The surface covered by this nanobody was a short helix, with the loops and strand beside it, on a DUF2577 domain-containing protein from Listeria. It offered acidic side chains next to a patch of nonpolar ones.

Target sequence: MKKQIQSIVKGVLNSEVLADFVPGEILNIAPLSVKINDNDKLILSGEQVQITEGFMERGPVEGDRVLCARLKGGQLFVVLDRLI

Starting nanobody: DVQLVESGGGLVQPGGSLRLSCAASGFTSSSYAMGWFRQAPGKEREFIGAITLKSGFTYYAVSEKGRFTISRDNSKNTLYLQMNSLRPEDTAVYYCAAPGSKLFSLDKPSGYDYWGQGTLVTVSS

Modelled complex:
Amino acid sequence: MKKQIQSIVKGVLNSEVLADFVPGEILNIAPLSVKINDNDKLILSGEQVQITEGFMERGPVEGDRVLCARLKGGQLFVVLDRLI
Amino acid sequence: DVQLVESGGGLVQPGGSLRLSCAASGFTSSSYAMGWFRQAPGKEREFIGAITLKSGFTYYAVSEKGRFTISRDNSKNTLYLQMNSLRPEDTAVYYCAAPGSKLFSLDKPSGYDYWGQGTLVTVSS
């Protein structure tokens, strides 16, 4: 899983696409709240952040280090999976 | 279509316990979670918690202090809410809910397309 995520990130960097993948930390699940780039001033919640069904079925918890996709110019972040 | 029917509400004394049930039918293979909400008079619906249907992970509202437990019967589409140490402020109509085909927010009513009619819980002396 970590190797698959690393491969995806490398592919984005090589494509000249401006899509961002950023690390985060889950602060809470319900409501979903995620701190981006270890920045206490960049905490996302509400409609700003979503999570994939697949990751939900793997039991995300507070403190999980995660990979997030930044969409719509930063208006939406999607939590993809746990980083190990 | 998904149909949800809550039951088990009633009058209970402070400090008491009550177990709510939610009978579900019409789920598709794409159904992935169920949630419990409540609505006190004059207030908006409040998230209590949710459970994932395949793996059974539970998530509770930040304000929940461990008095409520969500579980599901493995052999059927029945969701439970065990409520302990009940207080008068727990008086509300309790709803179970299920998402549809849209991406959902686990803790917001807007993340759920299907709702039961609710069951009234009154906590009073």

All structures and outcomes here were computed rather than measured, with binding predicted from how a model scored the interface. Residues are numbered sequentially along each chain, not by an antibody scheme.

Of the nanobody's three binding loops, CDR2 initially lay against target Met56 and Glu57, CDR1 touched target Glu53, and CDR3 reached target Ala30, Pro31 and Gln50. Every change was made in the binder. Each variant was built from and compared with the reference, meaning the best design so far.

The first variant, with tryptophan in place of Tyr59, scored far below the starting design. This CDR2 tyrosine had rested against target Ile29, Met56, Gly59 and Pro60 and hydrogen-bonded to the Pro60 backbone. Tryptophan is bulkier and lacks the hydroxyl, either of which may explain why the variant could not be placed reliably.

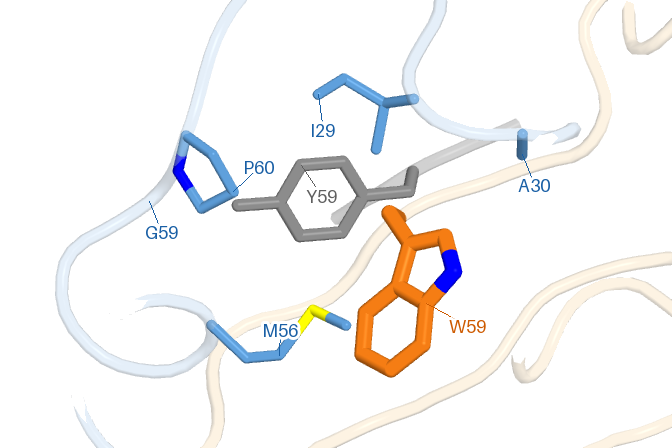
Tryptophan in place of Tyr59 near target Ile29, Met56 and Pro60, with the old side chain gray, the new one orange and target residues blue. Only one of the repeated predictions is pictured each time, with dashes for its possible hydrogen bonds; some don't hold up in repeat predictions, and the text doesn't count them.

Phenylalanine in place of Thr52, arginine in place of Lys54, serine in place of Phe57 and valine in place of Pro109 together scored far below the reference. The three original CDR2 residues had all touched target Glu57, whereas Pro109 had no steady contact. No dependable complex emerged, and no single change could be blamed.

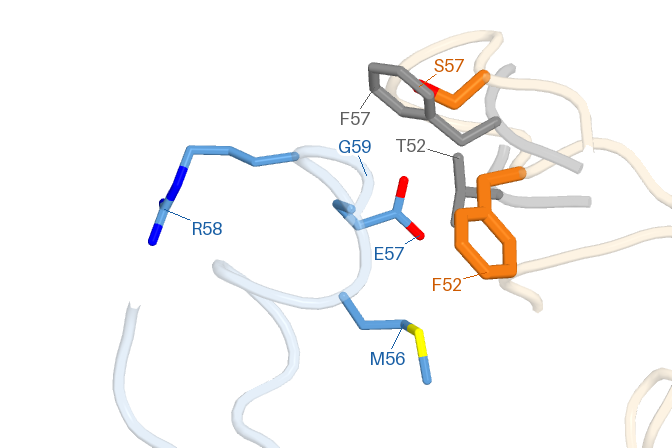
Serine in place of Phe57 and phenylalanine in place of Thr52, beside target Met56 to Gly59.

With aspartate in place of Leu103, the design scored below the reference. The CDR3 leucine had leaned on target Gln50, and without it the binding mode became uncertain. A carboxylate is costly to remove from water and may have been unwelcome near an already acidic surface.

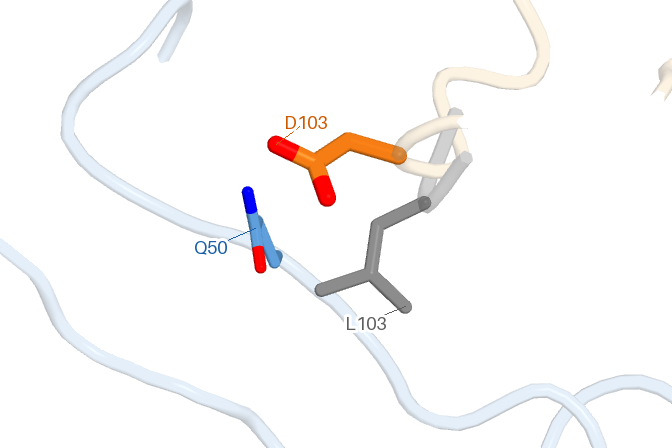
Aspartate in place of Leu103, beside target Gln50.

Phenylalanine in place of Tyr32, in CDR1, scored about level with the reference and was not kept. Both rings lay against target Glu53, suggesting that the hydroxyl contributed little.

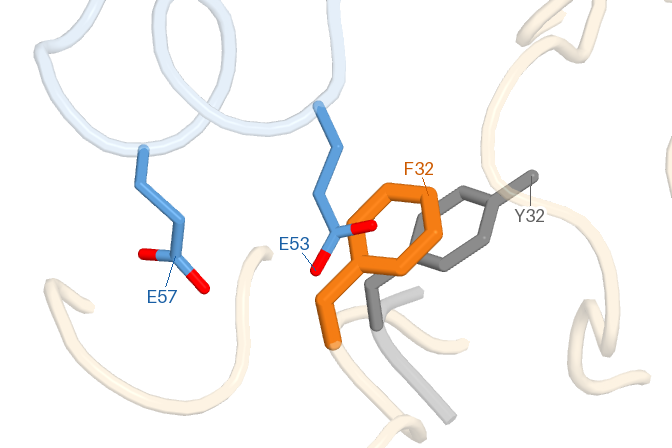
Phenylalanine in place of Tyr32, with target Glu53 and Glu57.

Glycine in place of Tyr32 also left the score essentially unchanged. The ring's contact disappeared, but the glycine backbone hydrogen-bonded to target Glu53, and binder Ser31 gained both packing and a hydrogen bond there. These contacts may have compensated for the ring. The reference retained tyrosine.

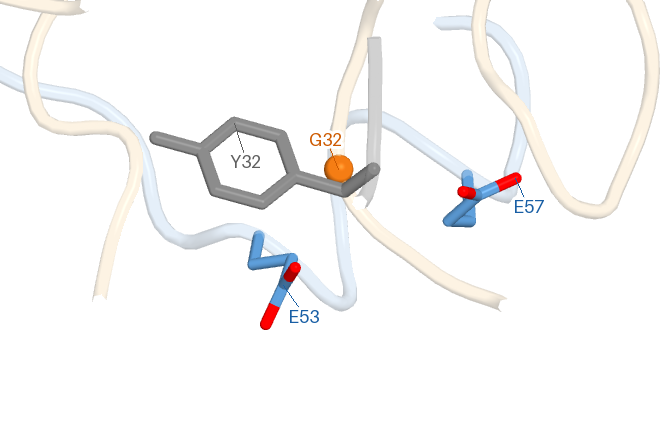
Glycine in place of Tyr32, with target Glu53 and Glu57.

A variant with asparagine in place of Lys54 roughly matched the reference, without replacing it. Asparagine stayed against target Glu57 and bonded to it through the binder's main chain. Despite the neighboring acid, a positive charge seemed unnecessary at this CDR2 position.

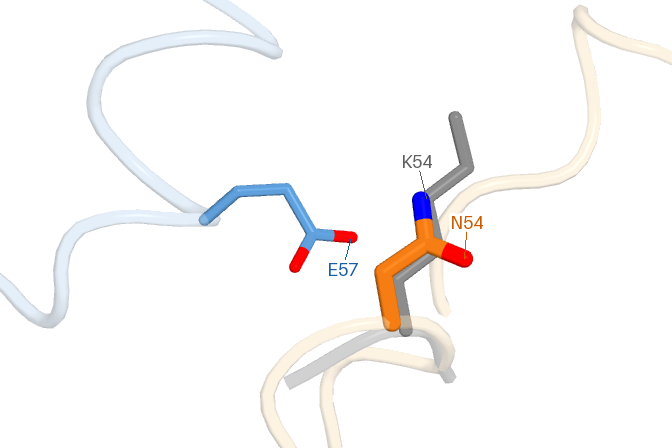
Asparagine in place of Lys54, beside target Glu57.

The next variant combined serine in place of Phe57, glutamate in place of Lys102, valine in place of Pro109 and aspartate in place of Gly111, and scored far below the reference. Of the replaced residues, only Phe57 had made steady contact, along target Glu57, Arg58 and Gly59. Losing that packing or adding acids to CDR3 could each account for the lack of a reliable complex.

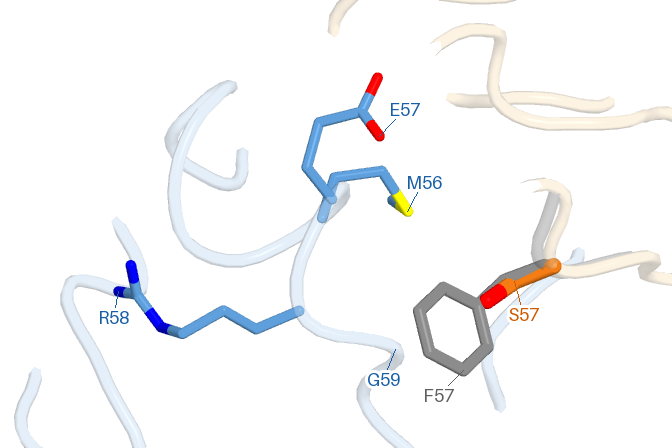
Serine in place of Phe57, beside target Met56 to Gly59.

Leucine in place of Phe57, asparagine in place of Tyr59, tyrosine in place of Leu106 and arginine in place of Asp107 gave a score far below the reference. Two CDR2 rings were removed along with the aspartate that had touched target Ala30 and Pro31, while Leu106 had only grazed the surface. The resulting placement was uncertain, and the effects could not be separated.

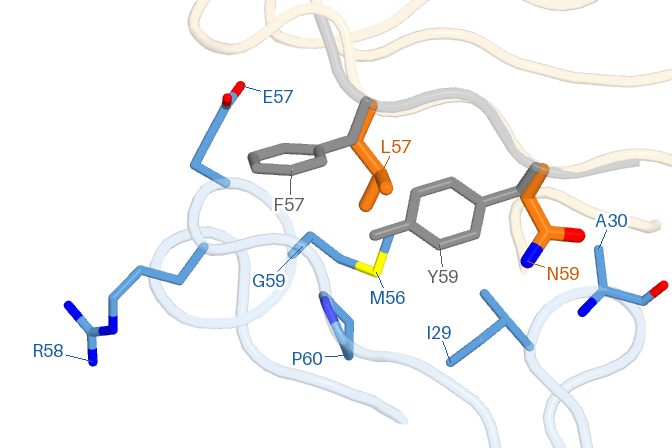
Leucine in place of Phe57 and asparagine in place of Tyr59, overlaid on the reference pose near target Ile29 and Met56 to Pro60.

On its own, lysine in place of Phe57 scored below the reference. The ring had covered target Glu57 through Gly59, and the lysine variant found no convincing fit. A flexible cation may have packed less well there, or been repelled by target Arg58.

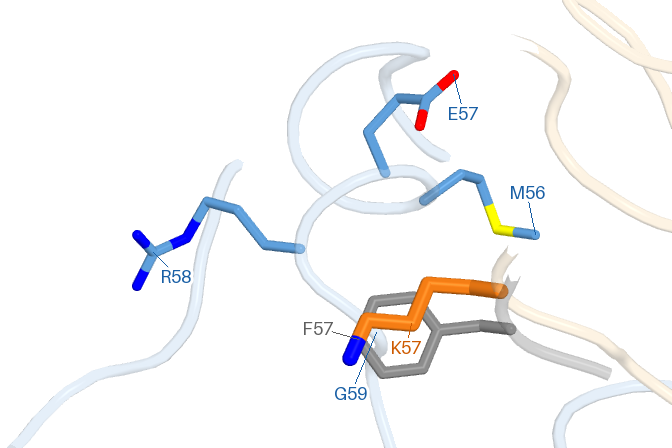
Lysine in place of Phe57, near target Glu57, Arg58 and Gly59.

Asparagine in place of Thr52 put the score far below the reference. The binder's threonine had nestled against target Met56 and Glu57 and hydrogen-bonded to the latter. Asparagine can also donate hydrogen bonds, yet gave no trustworthy complex, so threonine's compact, branched shape probably mattered.

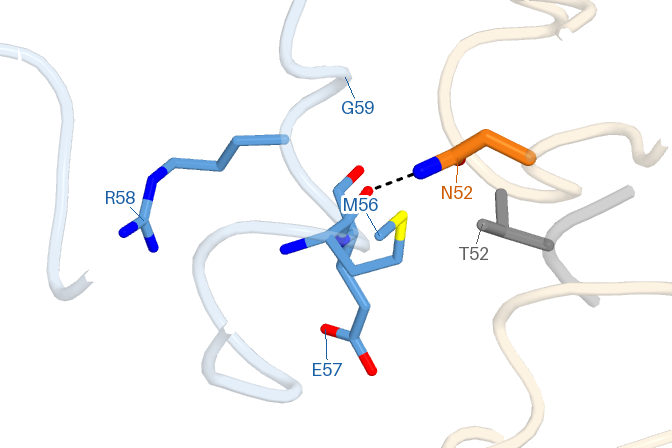
Asparagine in place of binder Thr52, near target Met56 and Glu57.

Tyrosine in place of Leu53, asparagine in place of Phe57, proline in place of Lys102 and leucine in place of Lys108 together scored far above the reference. In CDR2, Asn57 traded ring packing for hydrogen bonds to the backbone of target Met56 and Glu57. The Tyr53 main chain bonded to target Glu57, which leucine had only brushed, although binder Tyr59 lost its bond to target Pro60.

In CDR3, neither lysine had made steady contact. Now Pro102 formed a backbone-to-backbone hydrogen bond with target Glu53, and Leu108 lay against target Gly46 and Glu47. Between them, binder Leu103 reached target Thr52, while binder Phe104 paired its backbone with target Ile51 and rested on target Glu53. Proline restricts backbone motion and may have helped seat the loop, but no change was tested alone. All four were carried forward in the new reference.

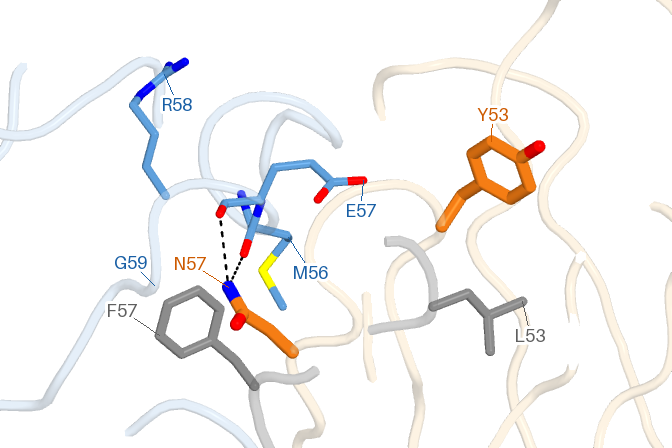
Asparagine in place of Phe57 and tyrosine in place of Leu53, beside target Met56 to Gly59.

In this background, tryptophan in place of Tyr59 scored below the reference. It preserved the packing on target Ile29, Met56 and Pro60 but lacked tyrosine's hydrogen bond, now made to the Met56 backbone. Binder framework residue Val62 also lost its backbone bond to target Ala30, suggesting that the larger ring disturbed the fit nearby.

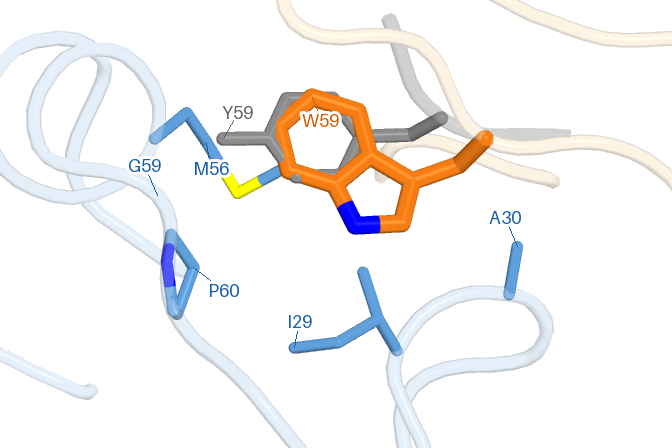
Tryptophan in place of Tyr59, among target Ile29, Ala30, Met56 and Pro60.

Valine in place of Ala33, leucine in place of Tyr53, serine in place of Asn57 and glutamate in place of Pro102 scored on a par with the reference and were not adopted. The main-chain bonds from binder positions 53 and 102 survived the new side chains. Ser57 made no lasting contact and binder Thr52 lost its bond to target Glu57, but Val33 reached target Met56 and CDR3 added packing on target Ile51, Glu53 and Val78. Gains and losses may have cancelled.

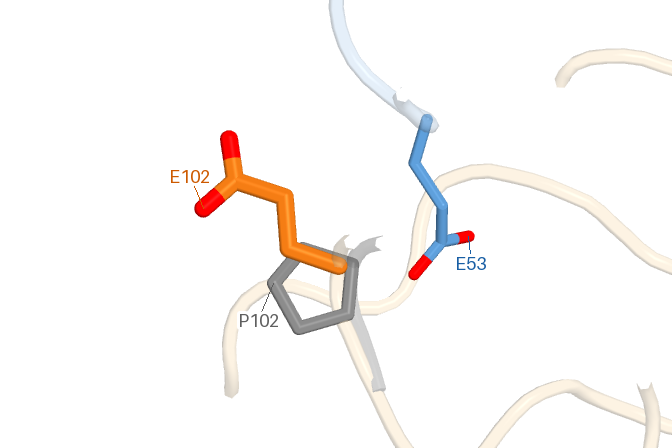
Glutamate in place of Pro102, beside target Glu53.

With glycine in place of Phe104, the score fell far below the reference. The backbone bond to target Ile51 remained, while the packing on target Glu53 vanished. That bond alone was apparently insufficient: the ring probably supplied useful contact, and glycine may also have loosened CDR3.

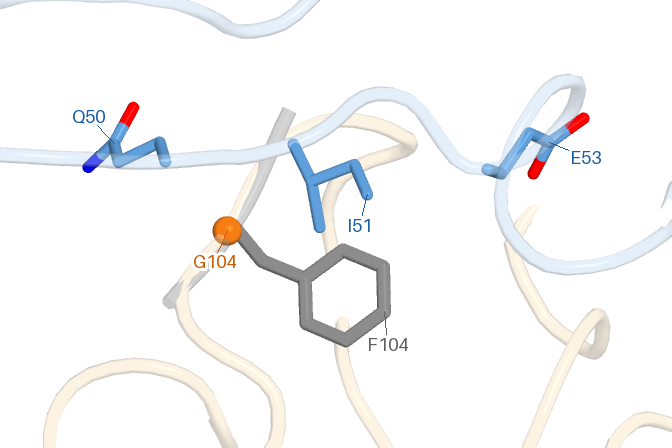
Glycine in place of Phe104, with target Gln50, Ile51 and Glu53.

A variant carrying tryptophan in place of Tyr53, histidine in place of Tyr59, valine in place of Leu106 and glycine in place of Leu108 scored far below the reference. Binder Tyr59 and Leu106 had shared target Ile29 and Met56, and Leu108 had covered target Gly46 and Glu47. Shrinking all three plausibly eroded the packing, though the structure was too uncertain to confirm this.

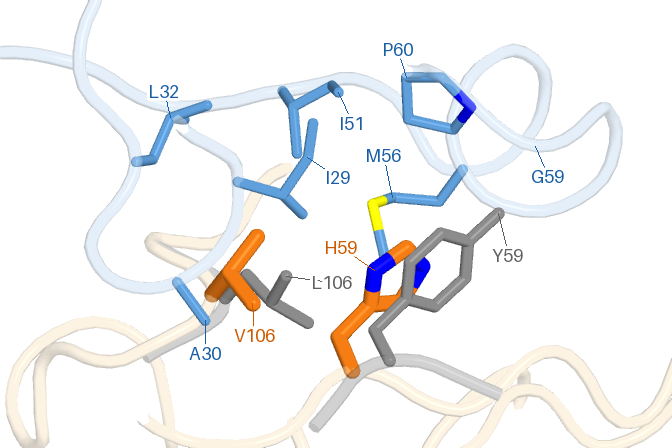
Histidine in place of Tyr59 and valine in place of Leu106, near target Ile29, Met56 and Pro60.

Combining phenylalanine in place of Thr52, serine in place of Asn57, tyrosine in place of Phe104 and lysine in place of Leu108 yielded a score far below the reference. All four positions had contacted the target, and no clear binding mode remained. Crowding at binder position 52, against target Met56 and Glu57, was one possible cause among several.

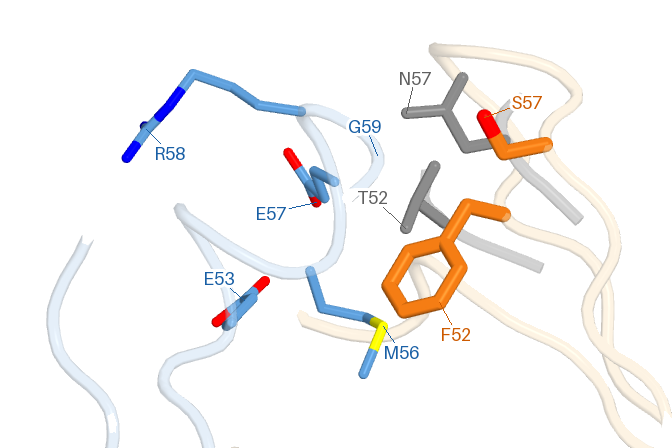
Phenylalanine in place of Thr52 and serine in place of Asn57, near target Glu53, Met56 and Glu57.

Methionine in place of Thr52 scored below the reference. The longer side chain touched target Glu53 as well as Met56 and Glu57, but gave up the hydroxyl's bond to Glu57. Binder Ser55 also lost its bond to that residue's backbone. The extra contact apparently did not repay the disturbed polar network.

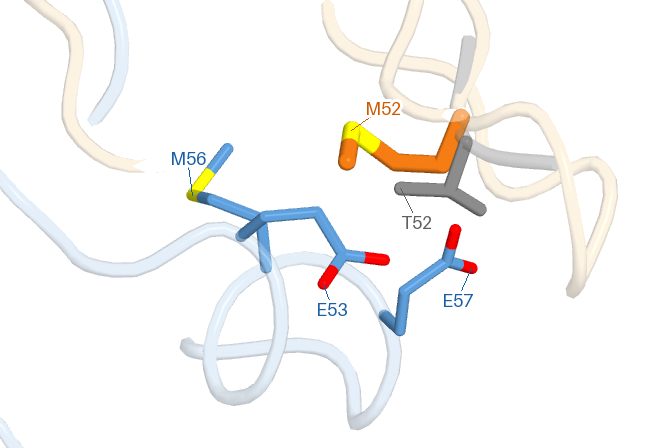
Methionine in place of binder Thr52, with target Glu53, Met56 and Glu57.

Threonine in place of Leu103 scored above the reference and was kept. It maintained leucine's contact with target Thr52, added packing on target Val78 and hydrogen-bonded to target Gln50, while binder Phe104 gained contact with target Met56. Threonine carries both a methyl and a hydroxyl, which probably suited this partly polar strand surface.

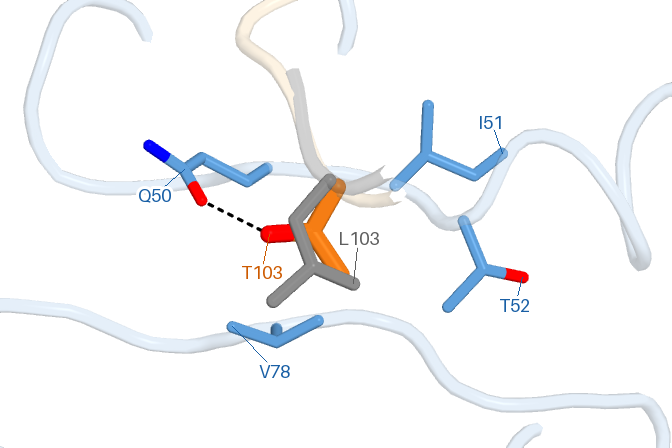
Threonine in place of Leu103, among target Gln50, Ile51, Thr52 and Val78.

Histidine in place of Phe104 came in below this new reference. It kept the backbone bond to target Ile51 and the contact with target Met56, but hydrogen-bonded to target Glu53 instead of packing against it. The new bond seemed a poor exchange for the larger, nonpolar ring.

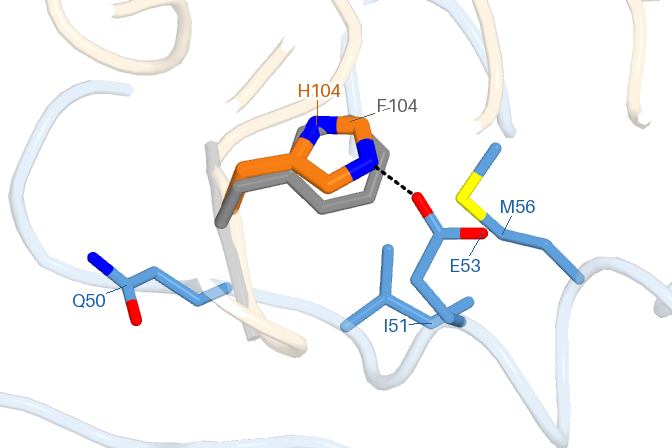
Histidine in place of Phe104, near target Ile51, Glu53 and Met56.

The best design overall carried Tyr53, Asn57, Pro102, Thr103 and Leu108. It scored far above the starting nanobody, with a confidently predicted interface.

Final sequence: DVQLVESGGGLVQPGGSLRLSCAASGFTSSSYAMGWFRQAPGKEREFIGAITYKSGNTYYAVSEKGRFTISRDNSKNTLYLQMNSLRPEDTAVYYCAAPGSPTFSLDLPSGYDYWGQGTLVTVSS

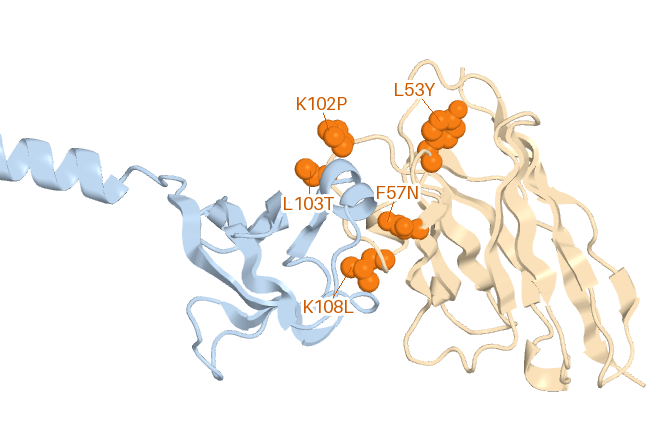
The whole final complex, with the target pale blue, the binder pale orange and side chains that differ from the start as orange spheres.

Against this target, the predictions favored a binder that surrounded Glu57 with CDR2 hydrogen bonds, covered Ile29 and Met56, and laid CDR3 along the strand around Ile51. The clearest binder preferences were a compact, hydroxyl-bearing threonine at 52, tyrosine at 59 for both packing and hydrogen bonding, threonine at 103 and a nonpolar ring at 104. Asn57, Leu106 and Leu108 also made contacts, but their value was never isolated. Binder positions 53 and 102 worked through the main chain and appeared more tolerant, as did 32 and 54 in the starting design.

The predictions disfavored longer side chains at binder position 52, tryptophan at 59, lysine at 57, aspartate at 103, and glycine or histidine at 104. They favored new hydrogen bonds most clearly where the surrounding packing was preserved.